Scientist: The target is a polymerase beta nucleotidyltransferase domain-containing protein from Roseobacteraceae, possibly just one domain of it: MTRFEVLLEQRRQLHLKAAMAAWQTIHAQLASKGIEHELFGSLAKGDFREHSDIDLMILGKLTWEERAMVRRIAEDTASNAQVALDLFFAEDFNEKKILALLEH

The starting binder is a nanobody, numbered sequentially along its chain: QVQLVESGGGLVQPGGSLRLSCAASRSISDDEWVGWYRQAPGKERESVASHRGDRPPEYADSVKGRFTISRDNAKNTVYLQMNSLKPEDTAVYYCTTEGYPKARLSWGQGTQVTVSS

Predicted structure:
């Protein structure tokens, strides 16, 4: 393994660690407020890469105020960790679209 | 991405009315949330009104009964009718839409509303 390849792997591991920590913070805060949610995508599957996003599905029906609260928790946490986040609200989709997104 | 351009702000006396408009660069689906936020100097941006086509509109408590959000699908335009305006309503008002399928907000540049004697 070249020195350059070692440095790239170290950056990937740091990014993964930051993403996992951000996810754990988001999960704890959403759970404490009774907001059902599901992690999916590369972080959930274990193939997270340097450029990967946290993919988060919010379940149930929410008011706009609740959506704003979720957005503040999730987006601020991810931004502070310098990790990208894709946020989805299940109520916006039919079942077929939800299944297609979760396979992503 | 959708581009949003707000208009209709201005100076108005307490008790007056204004109608804000927000022109969108594309049609906005009934499945997409539209909304208005406002930000006064030194304060956090706050939600004022929001609407998804198949649900009742939602309003901040401070504006209920005075403000009405609506849309005109033929013109790709979102409105905020503001009645019985108070000095506390002084702020920059931003139009927003929530994207689909990723729930990412798009924002306009804002329009100033000033309520003063």
């Amino acid at each position: 393994m070249t020195r350059f390849e070692v440095l790239l792997e170290q950056r990937r591991q740091l990014h993964l660690k930051a993403a996992m920590a951000a996810w754990q913070t988001i999960h704890a805060q959403l759970a404490s407020k009774g907001i059902e949610h599901e992690l999916f995508g590369s972080l959930a599957k274990g193939d997270f890469r340097e450029h990967s996003d946290i993919d988060l599905m919010i379940l149930g029906k929410l008011t706009w105020e609740e959506r704003a609260m979720v957005r503040r928790i999730a987006e601020d946490t991810a931004s502070n960790a310098q990790v990208a986040l894709d946020l989805f609200f299940a109520e916006d989709f039919n079942e077929k679209k939800i299944l297609a997104l979760l396979e992503h | 991405q959708v581009q949003l351009v707000e208009s209709g702000g201005g100076l108005v006396q307490p008790g007056g009315s204004l109608r804000l408009s927000c022109a969108a660069s594309r049609s906005i689906s009934d499945d997409e949330w539209v909304g208005w936020y406002r930000q006064a100097p030194g304060k956090e941006r706050e939600s004022v009104a929001s609407h998804r086509g198949d649900r009742p509109p939602e309003y901040a408590d401070s504006v209920k009964g005075r403000f009405t959000i609506s849309r005109d699908n033929a013109k790709n335009t979102v409105y905020l009718q503001m009645n019985s305006l108070k000095p506390e309503d002084t702020a920059v008002y931003y139009c927003t839409t929530e994207g689909y399928p990723k729930a990412r907000l798009s924002w306009g540049q804002g329009t100033q509303v000033t309520v003063s004697s």

How does it sit?

Colleague: All structures and effects here come from a prediction model, so real binding may differ. The binder's W33, Y37, S47, S50, E58, E98 and L105 gather around the target's helical W64. CDR3 runs along the target's strand from D86 to F89 and reaches F93, while R52 and R55 in CDR2 pair with the target's D92 and E91. Each step is compared with the reference, the best design so far.

Scientist: What does E98->Q do in CDR3?

Colleague: Predicted affinity decreases sharply. The binder's glutamate lies against the target's W64 and forms salt bridges with R67 and R71. Glutamine has similar reach but no charge, and the model finds no reliable pose, suggesting that the charge matters.

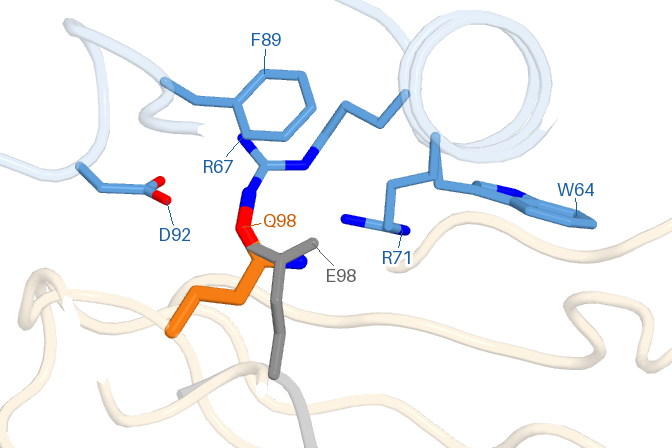
E98->Q near the target's W64, R67, R71 and D92, with the old side chain gray, the new one orange and target residues blue. Here and below, any dashes link polar atoms that lie close in one sampled model; some don't hold up in repeat predictions, and the text doesn't count them.

Scientist: And R55->Y, in CDR2?

Colleague: Predicted affinity decreases. Arginine forms a salt bridge with the target's E91 and a hydrogen bond to the L62 backbone, despite the like charge of K61 nearby. Tyrosine rests against K61 and hydrogen-bonds to E91, which apparently does not repay the lost ion pair and backbone bond.

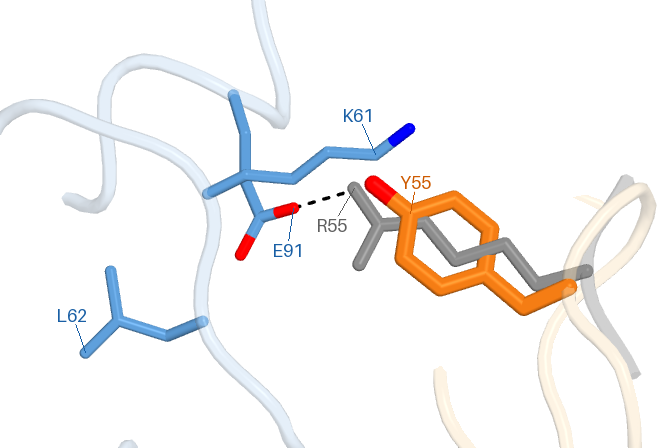
R55->Y beside the target's K61, L62 and E91.

Scientist: What about A103->R, in CDR3?

Colleague: There is a large decrease in predicted affinity. The alanine sits against the target's F89, and its backbone hydrogen-bonds to R71 and the L87 backbone. With arginine the placement becomes uncertain, perhaps because a long side chain prevents that close approach.

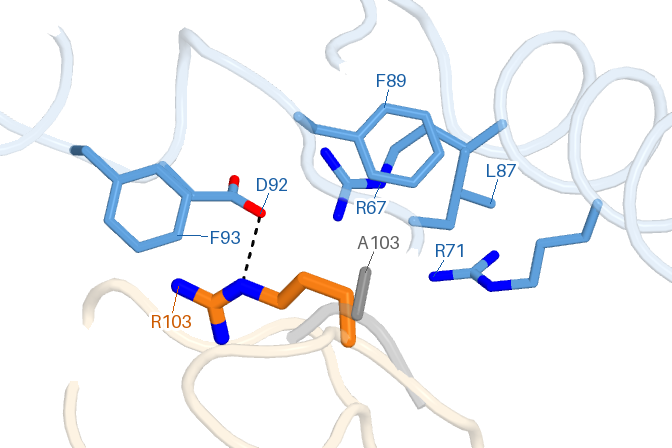
A103->R among the target's R67, R71, L87 and F89.

Scientist: How does S50->L fare in CDR2?

Colleague: Predicted affinity is about the same, so the reference stays. Leucine touches the target's W64 as serine does, while the binder's S47 loses its hydrogen bond to that tryptophan. The extra bulk seems tolerated but unrewarded.

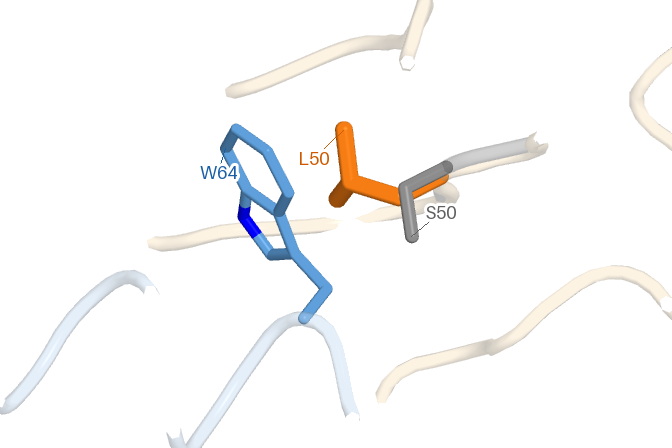
S50->L next to the target's W64.

Scientist: What happens with E98->D?

Colleague: Predicted affinity decreases steeply, and no trustworthy complex emerges. Aspartate keeps the charge but is one carbon shorter. Pairing with the target's R67 and R71 probably takes glutamate's reach as well as its charge.

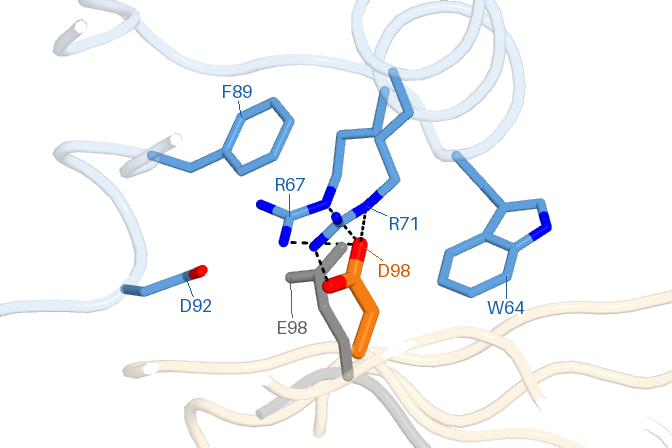
E98->D with the target's W64, R67, R71 and D92.

Scientist: Suppose S29->D + K102->P + L105->D come together, across CDR1 and CDR3?

Colleague: Together they greatly decrease predicted affinity, leaving the pose unresolved. In the reference, S29 has no lasting contact, K102 lies on the target's F88 and pairs with D86, and L105 covers W64 and R71. Proline could distort the loop, and aspartate puts charge against an aromatic ring, but this step cannot separate the effects.

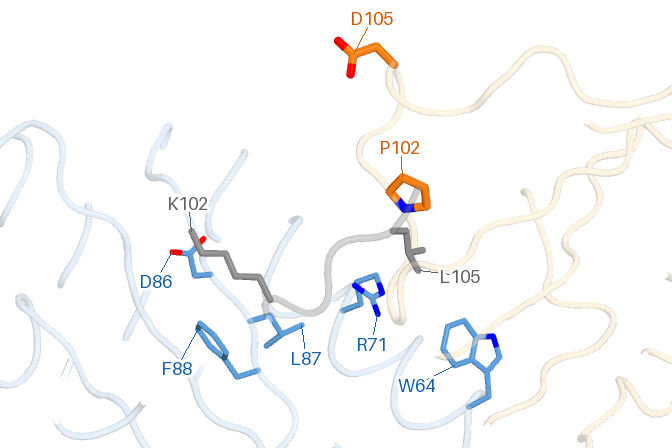
K102->P + L105->D laid onto the reference pose, near the target's W64, R71, D86 and F88.

Scientist: And S29->D alone?

Colleague: Predicted affinity is essentially unchanged, and the change is not kept. Neither residue holds a steady contact with the target. That points to the CDR3 changes, singly or together, as the likely trouble in the previous step.

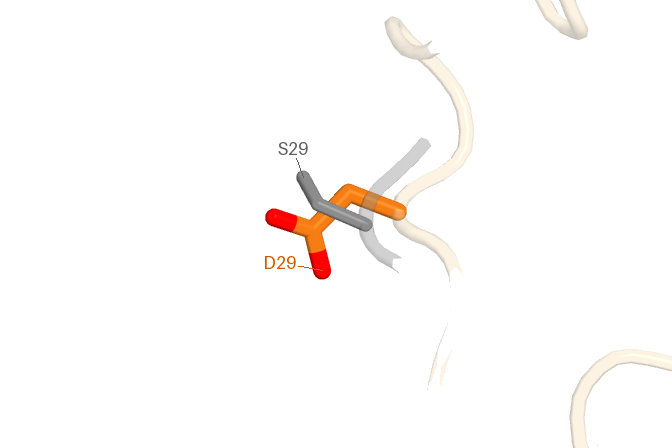
S29->D, with no target residue close enough to be drawn.

Scientist: What does S50->V give?

Colleague: A large decrease in predicted affinity. Serine touches the target's W64, whereas the valine variant cannot be placed with confidence. Since the larger leucine is tolerated, size alone is no explanation. Valine's branching next to the backbone may fit poorly here.

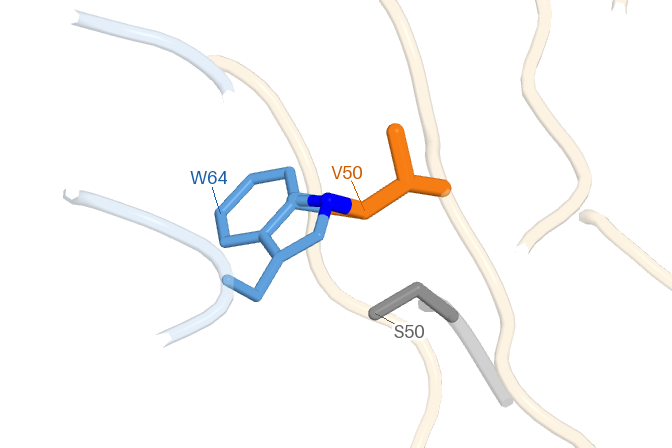
S50->V beside the target's W64.

Scientist: How about W33->P, in CDR1?

Colleague: Predicted affinity decreases markedly. The binder's tryptophan lays a broad ring against the target's W64 and R67. Proline removes that surface and constrains the backbone, and either could explain why no dependable pose remains.

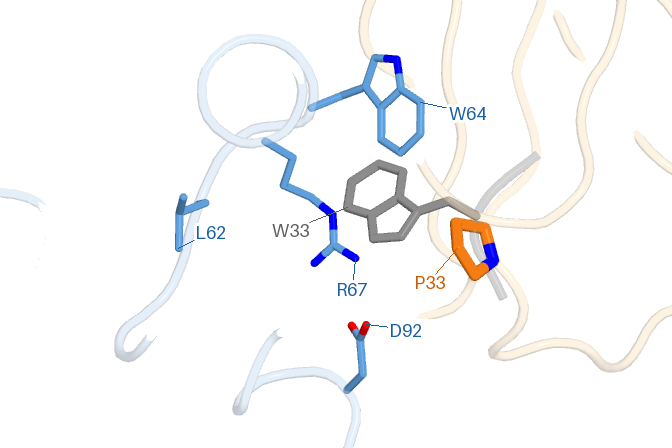
W33->P laid onto the reference pose, near the target's W64 and R67.

Scientist: And E98->A?

Colleague: Here too predicted affinity decreases heavily, with no convincing pose. Alanine offers neither charge nor reach to the target's R67 and R71. Taken with glutamine and aspartate, it suggests that this position needs both.

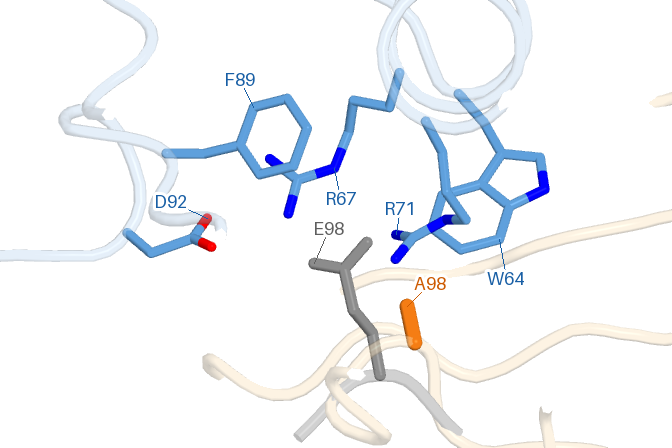
E98->A laid onto the reference pose, with the target's W64, R67 and R71.

Scientist: What does A103->E do?

Colleague: Predicted affinity decreases greatly, and the model cannot settle on a pose. The binder's alanine nestles against the target's F89, with its backbone bonded to R71 and L87. Glutamate fares as poorly as the oppositely charged arginine, so the site probably lacks room for a long side chain or tolerates neither charge.

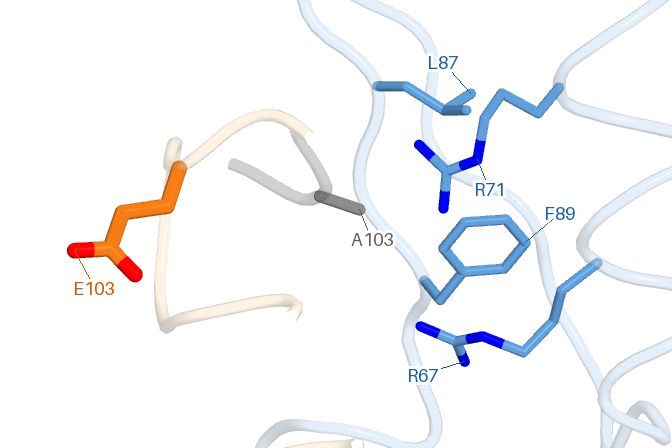
A103->E laid onto the reference pose, among the target's R67, R71, L87 and F89.

Scientist: What comes of D31->N, in CDR1?

Colleague: Predicted affinity increases, and this becomes the reference. Aspartate has no steady contact, while asparagine just grazes the target's D92. Removing a negative charge near that acid plausibly eases repulsion. Elsewhere, the binder's R52 gains a salt bridge to E91 and P101 meets F88, though S47 loses its bond to W64.

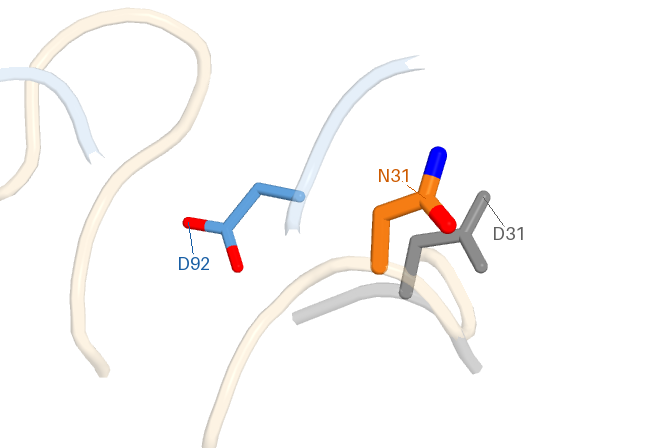
D31->N near the target's D92.

Scientist: What does Y100->I do in CDR3?

Colleague: It increases predicted affinity and joins N31 in the reference. Both side chains lie against the target's D92 and F93, so the contacts do not explain the gain. A compact nonpolar group may simply fit better there.

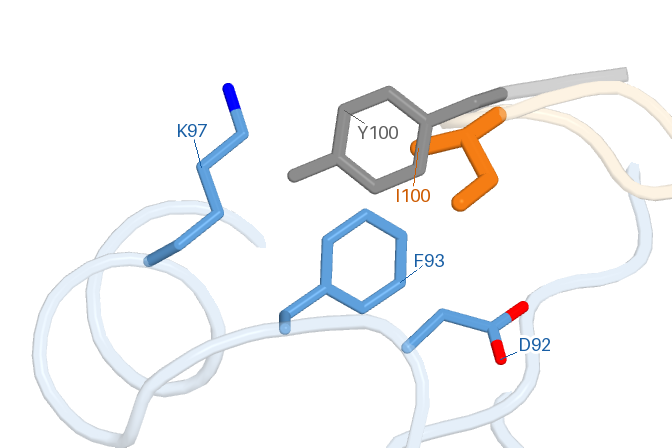
Y100->I near the target's D92, F93 and K97.

Scientist: And R52->H, in CDR2?

Colleague: Predicted affinity decreases. Arginine forms salt bridges with the target's E91 and D92 and hydrogen-bonds to the E91 backbone. Histidine manages only a hydrogen bond to D92. Being shorter and mostly neutral, it probably serves this acidic patch less well.

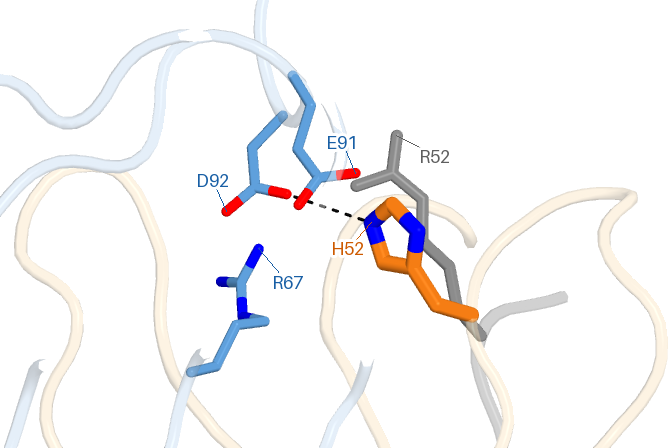
R52->H with the target's R67, E91 and D92.

Scientist: What about R55->K + E58->P + P101->I, across CDR2 and CDR3?

Colleague: The decrease in predicted affinity is large, and the binding arrangement becomes unclear. In the reference, R55 engages the target's K61, L62 and E91, E58 touches T63 and bonds to the W64 backbone, and P101 rests on F88 and F93. Lysine has fewer hydrogen-bond donors, and adding or removing proline can reshape a loop, but no change can be singled out.

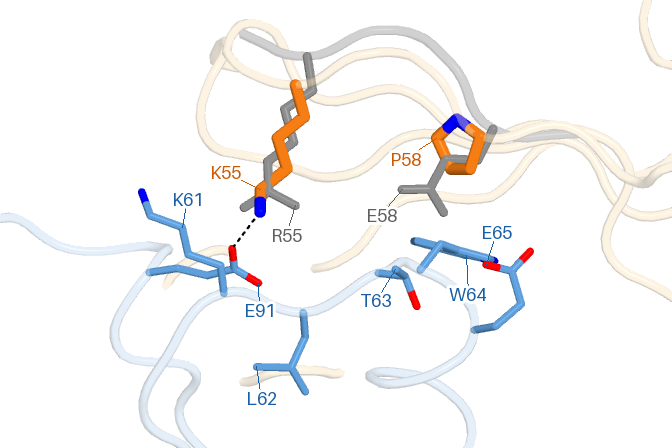
R55->K + E58->P along the target's K61, L62, T63, W64 and E91.

Scientist: How does E58->Y fare?

Colleague: Predicted affinity decreases. Tyrosine lies against the target's W64 and E65 but gives up glutamate's T63 contact and its bond to the W64 backbone. The binder's S47 regains its bond to W64, while Y37 loses its own and N31 loses one to the D92 backbone. The ring seems to unsettle the wider fit.

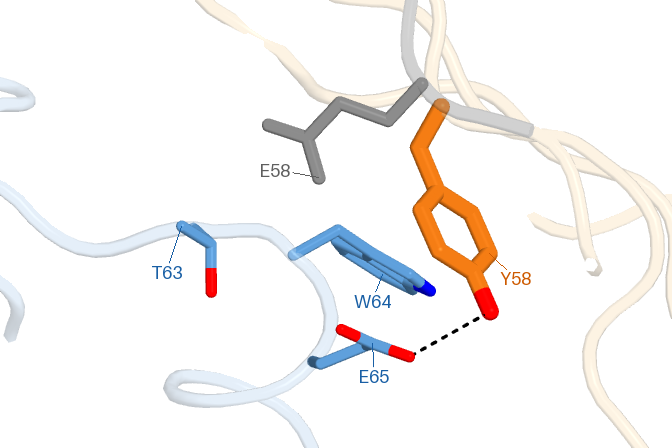
E58->Y beside the target's T63, W64 and E65.

Scientist: And I100->H?

Colleague: That decreases predicted affinity. Histidine still touches the target's D92 and adds a hydrogen bond to it, but loses isoleucine's contact with F93. Nonpolar contact with that ring appears to be worth more than the polar bond.

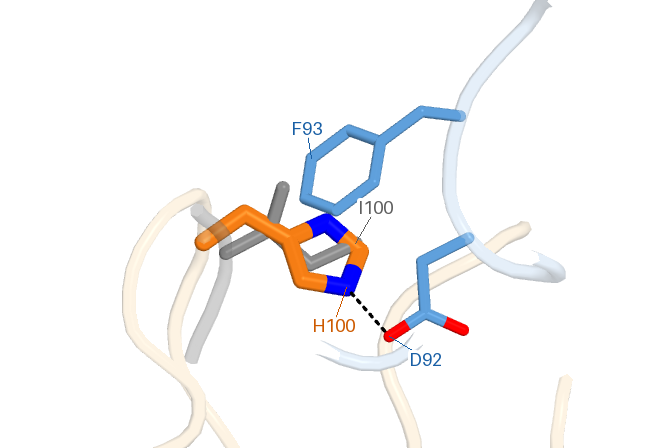
I100->H next to the target's D92 and F93.

Scientist: What happens with S50->A + K102->V + L105->M, in CDR2 and CDR3?

Colleague: Predicted affinity increases, and all three enter the reference. Alanine keeps the contact with the target's W64, and methionine those with W64 and R71. Valine still lies on D86 and F88, without lysine's salt bridge, and the binder's S47 bonds to W64 again. Better nonpolar fit is a plausible reason, though no single change can take the credit.

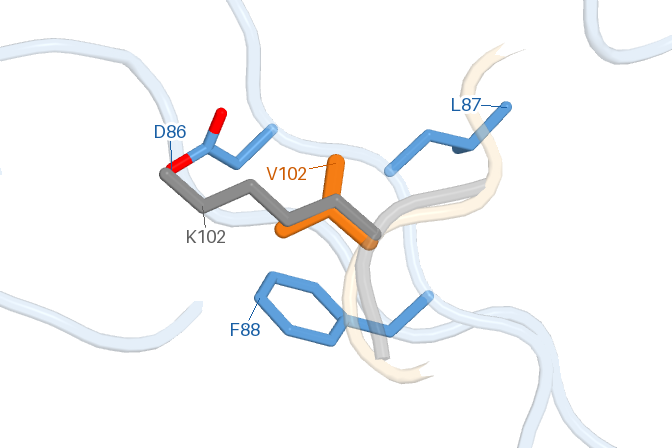
K102->V against the target's D86, L87 and F88.

Scientist: Which design is best overall?

Colleague: The one carrying D31->N + S50->A + Y100->I + K102->V + L105->M. Its predicted affinity is far above that of the start, and its interface is modelled with confidence.

Its sequence is: QVQLVESGGGLVQPGGSLRLSCAASRSISDNEWVGWYRQAPGKERESVAAHRGDRPPEYADSVKGRFTISRDNAKNTVYLQMNSLKPEDTAVYYCTTEGIPVARMSWGQGTQVTVSS

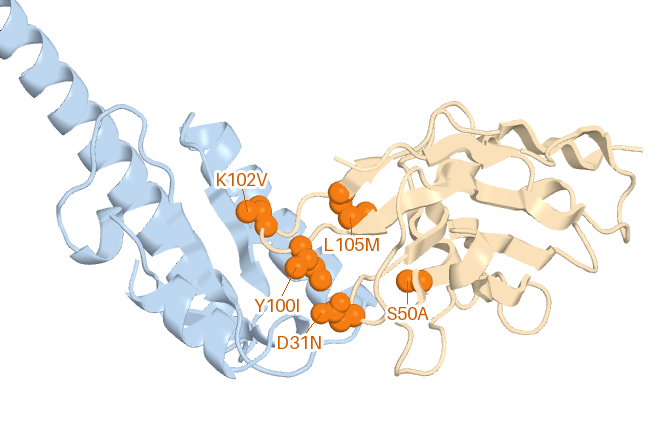
The whole final complex, with the target pale blue, the binder pale orange and side chains that differ from the start as orange spheres.

Scientist: So what does this target want from a binder?

Colleague: The predictions favor enclosing the target's W64 with the binder's W33, A50 and M105, supported by hydrogen bonds from Y37, S47 and E58. They favor long, complementary charges: the binder's E98 for the target's R67 and R71, and arginines at binder positions 52 and 55 for its E91 and D92. Along the target's strand and F93, they favor compact nonpolar residues, I100, P101, V102 and A103, with the last pairing backbone to backbone with the target's L87. A neutral N31 suits the approach to the target's D92.

They disfavor shortening or neutralizing the binder's E98, replacing R52 or R55 with rings, and putting long charged side chains at 103. Proline at 33, valine at 50, tyrosine at 58 and histidine at 100 are also predicted to weaken binding.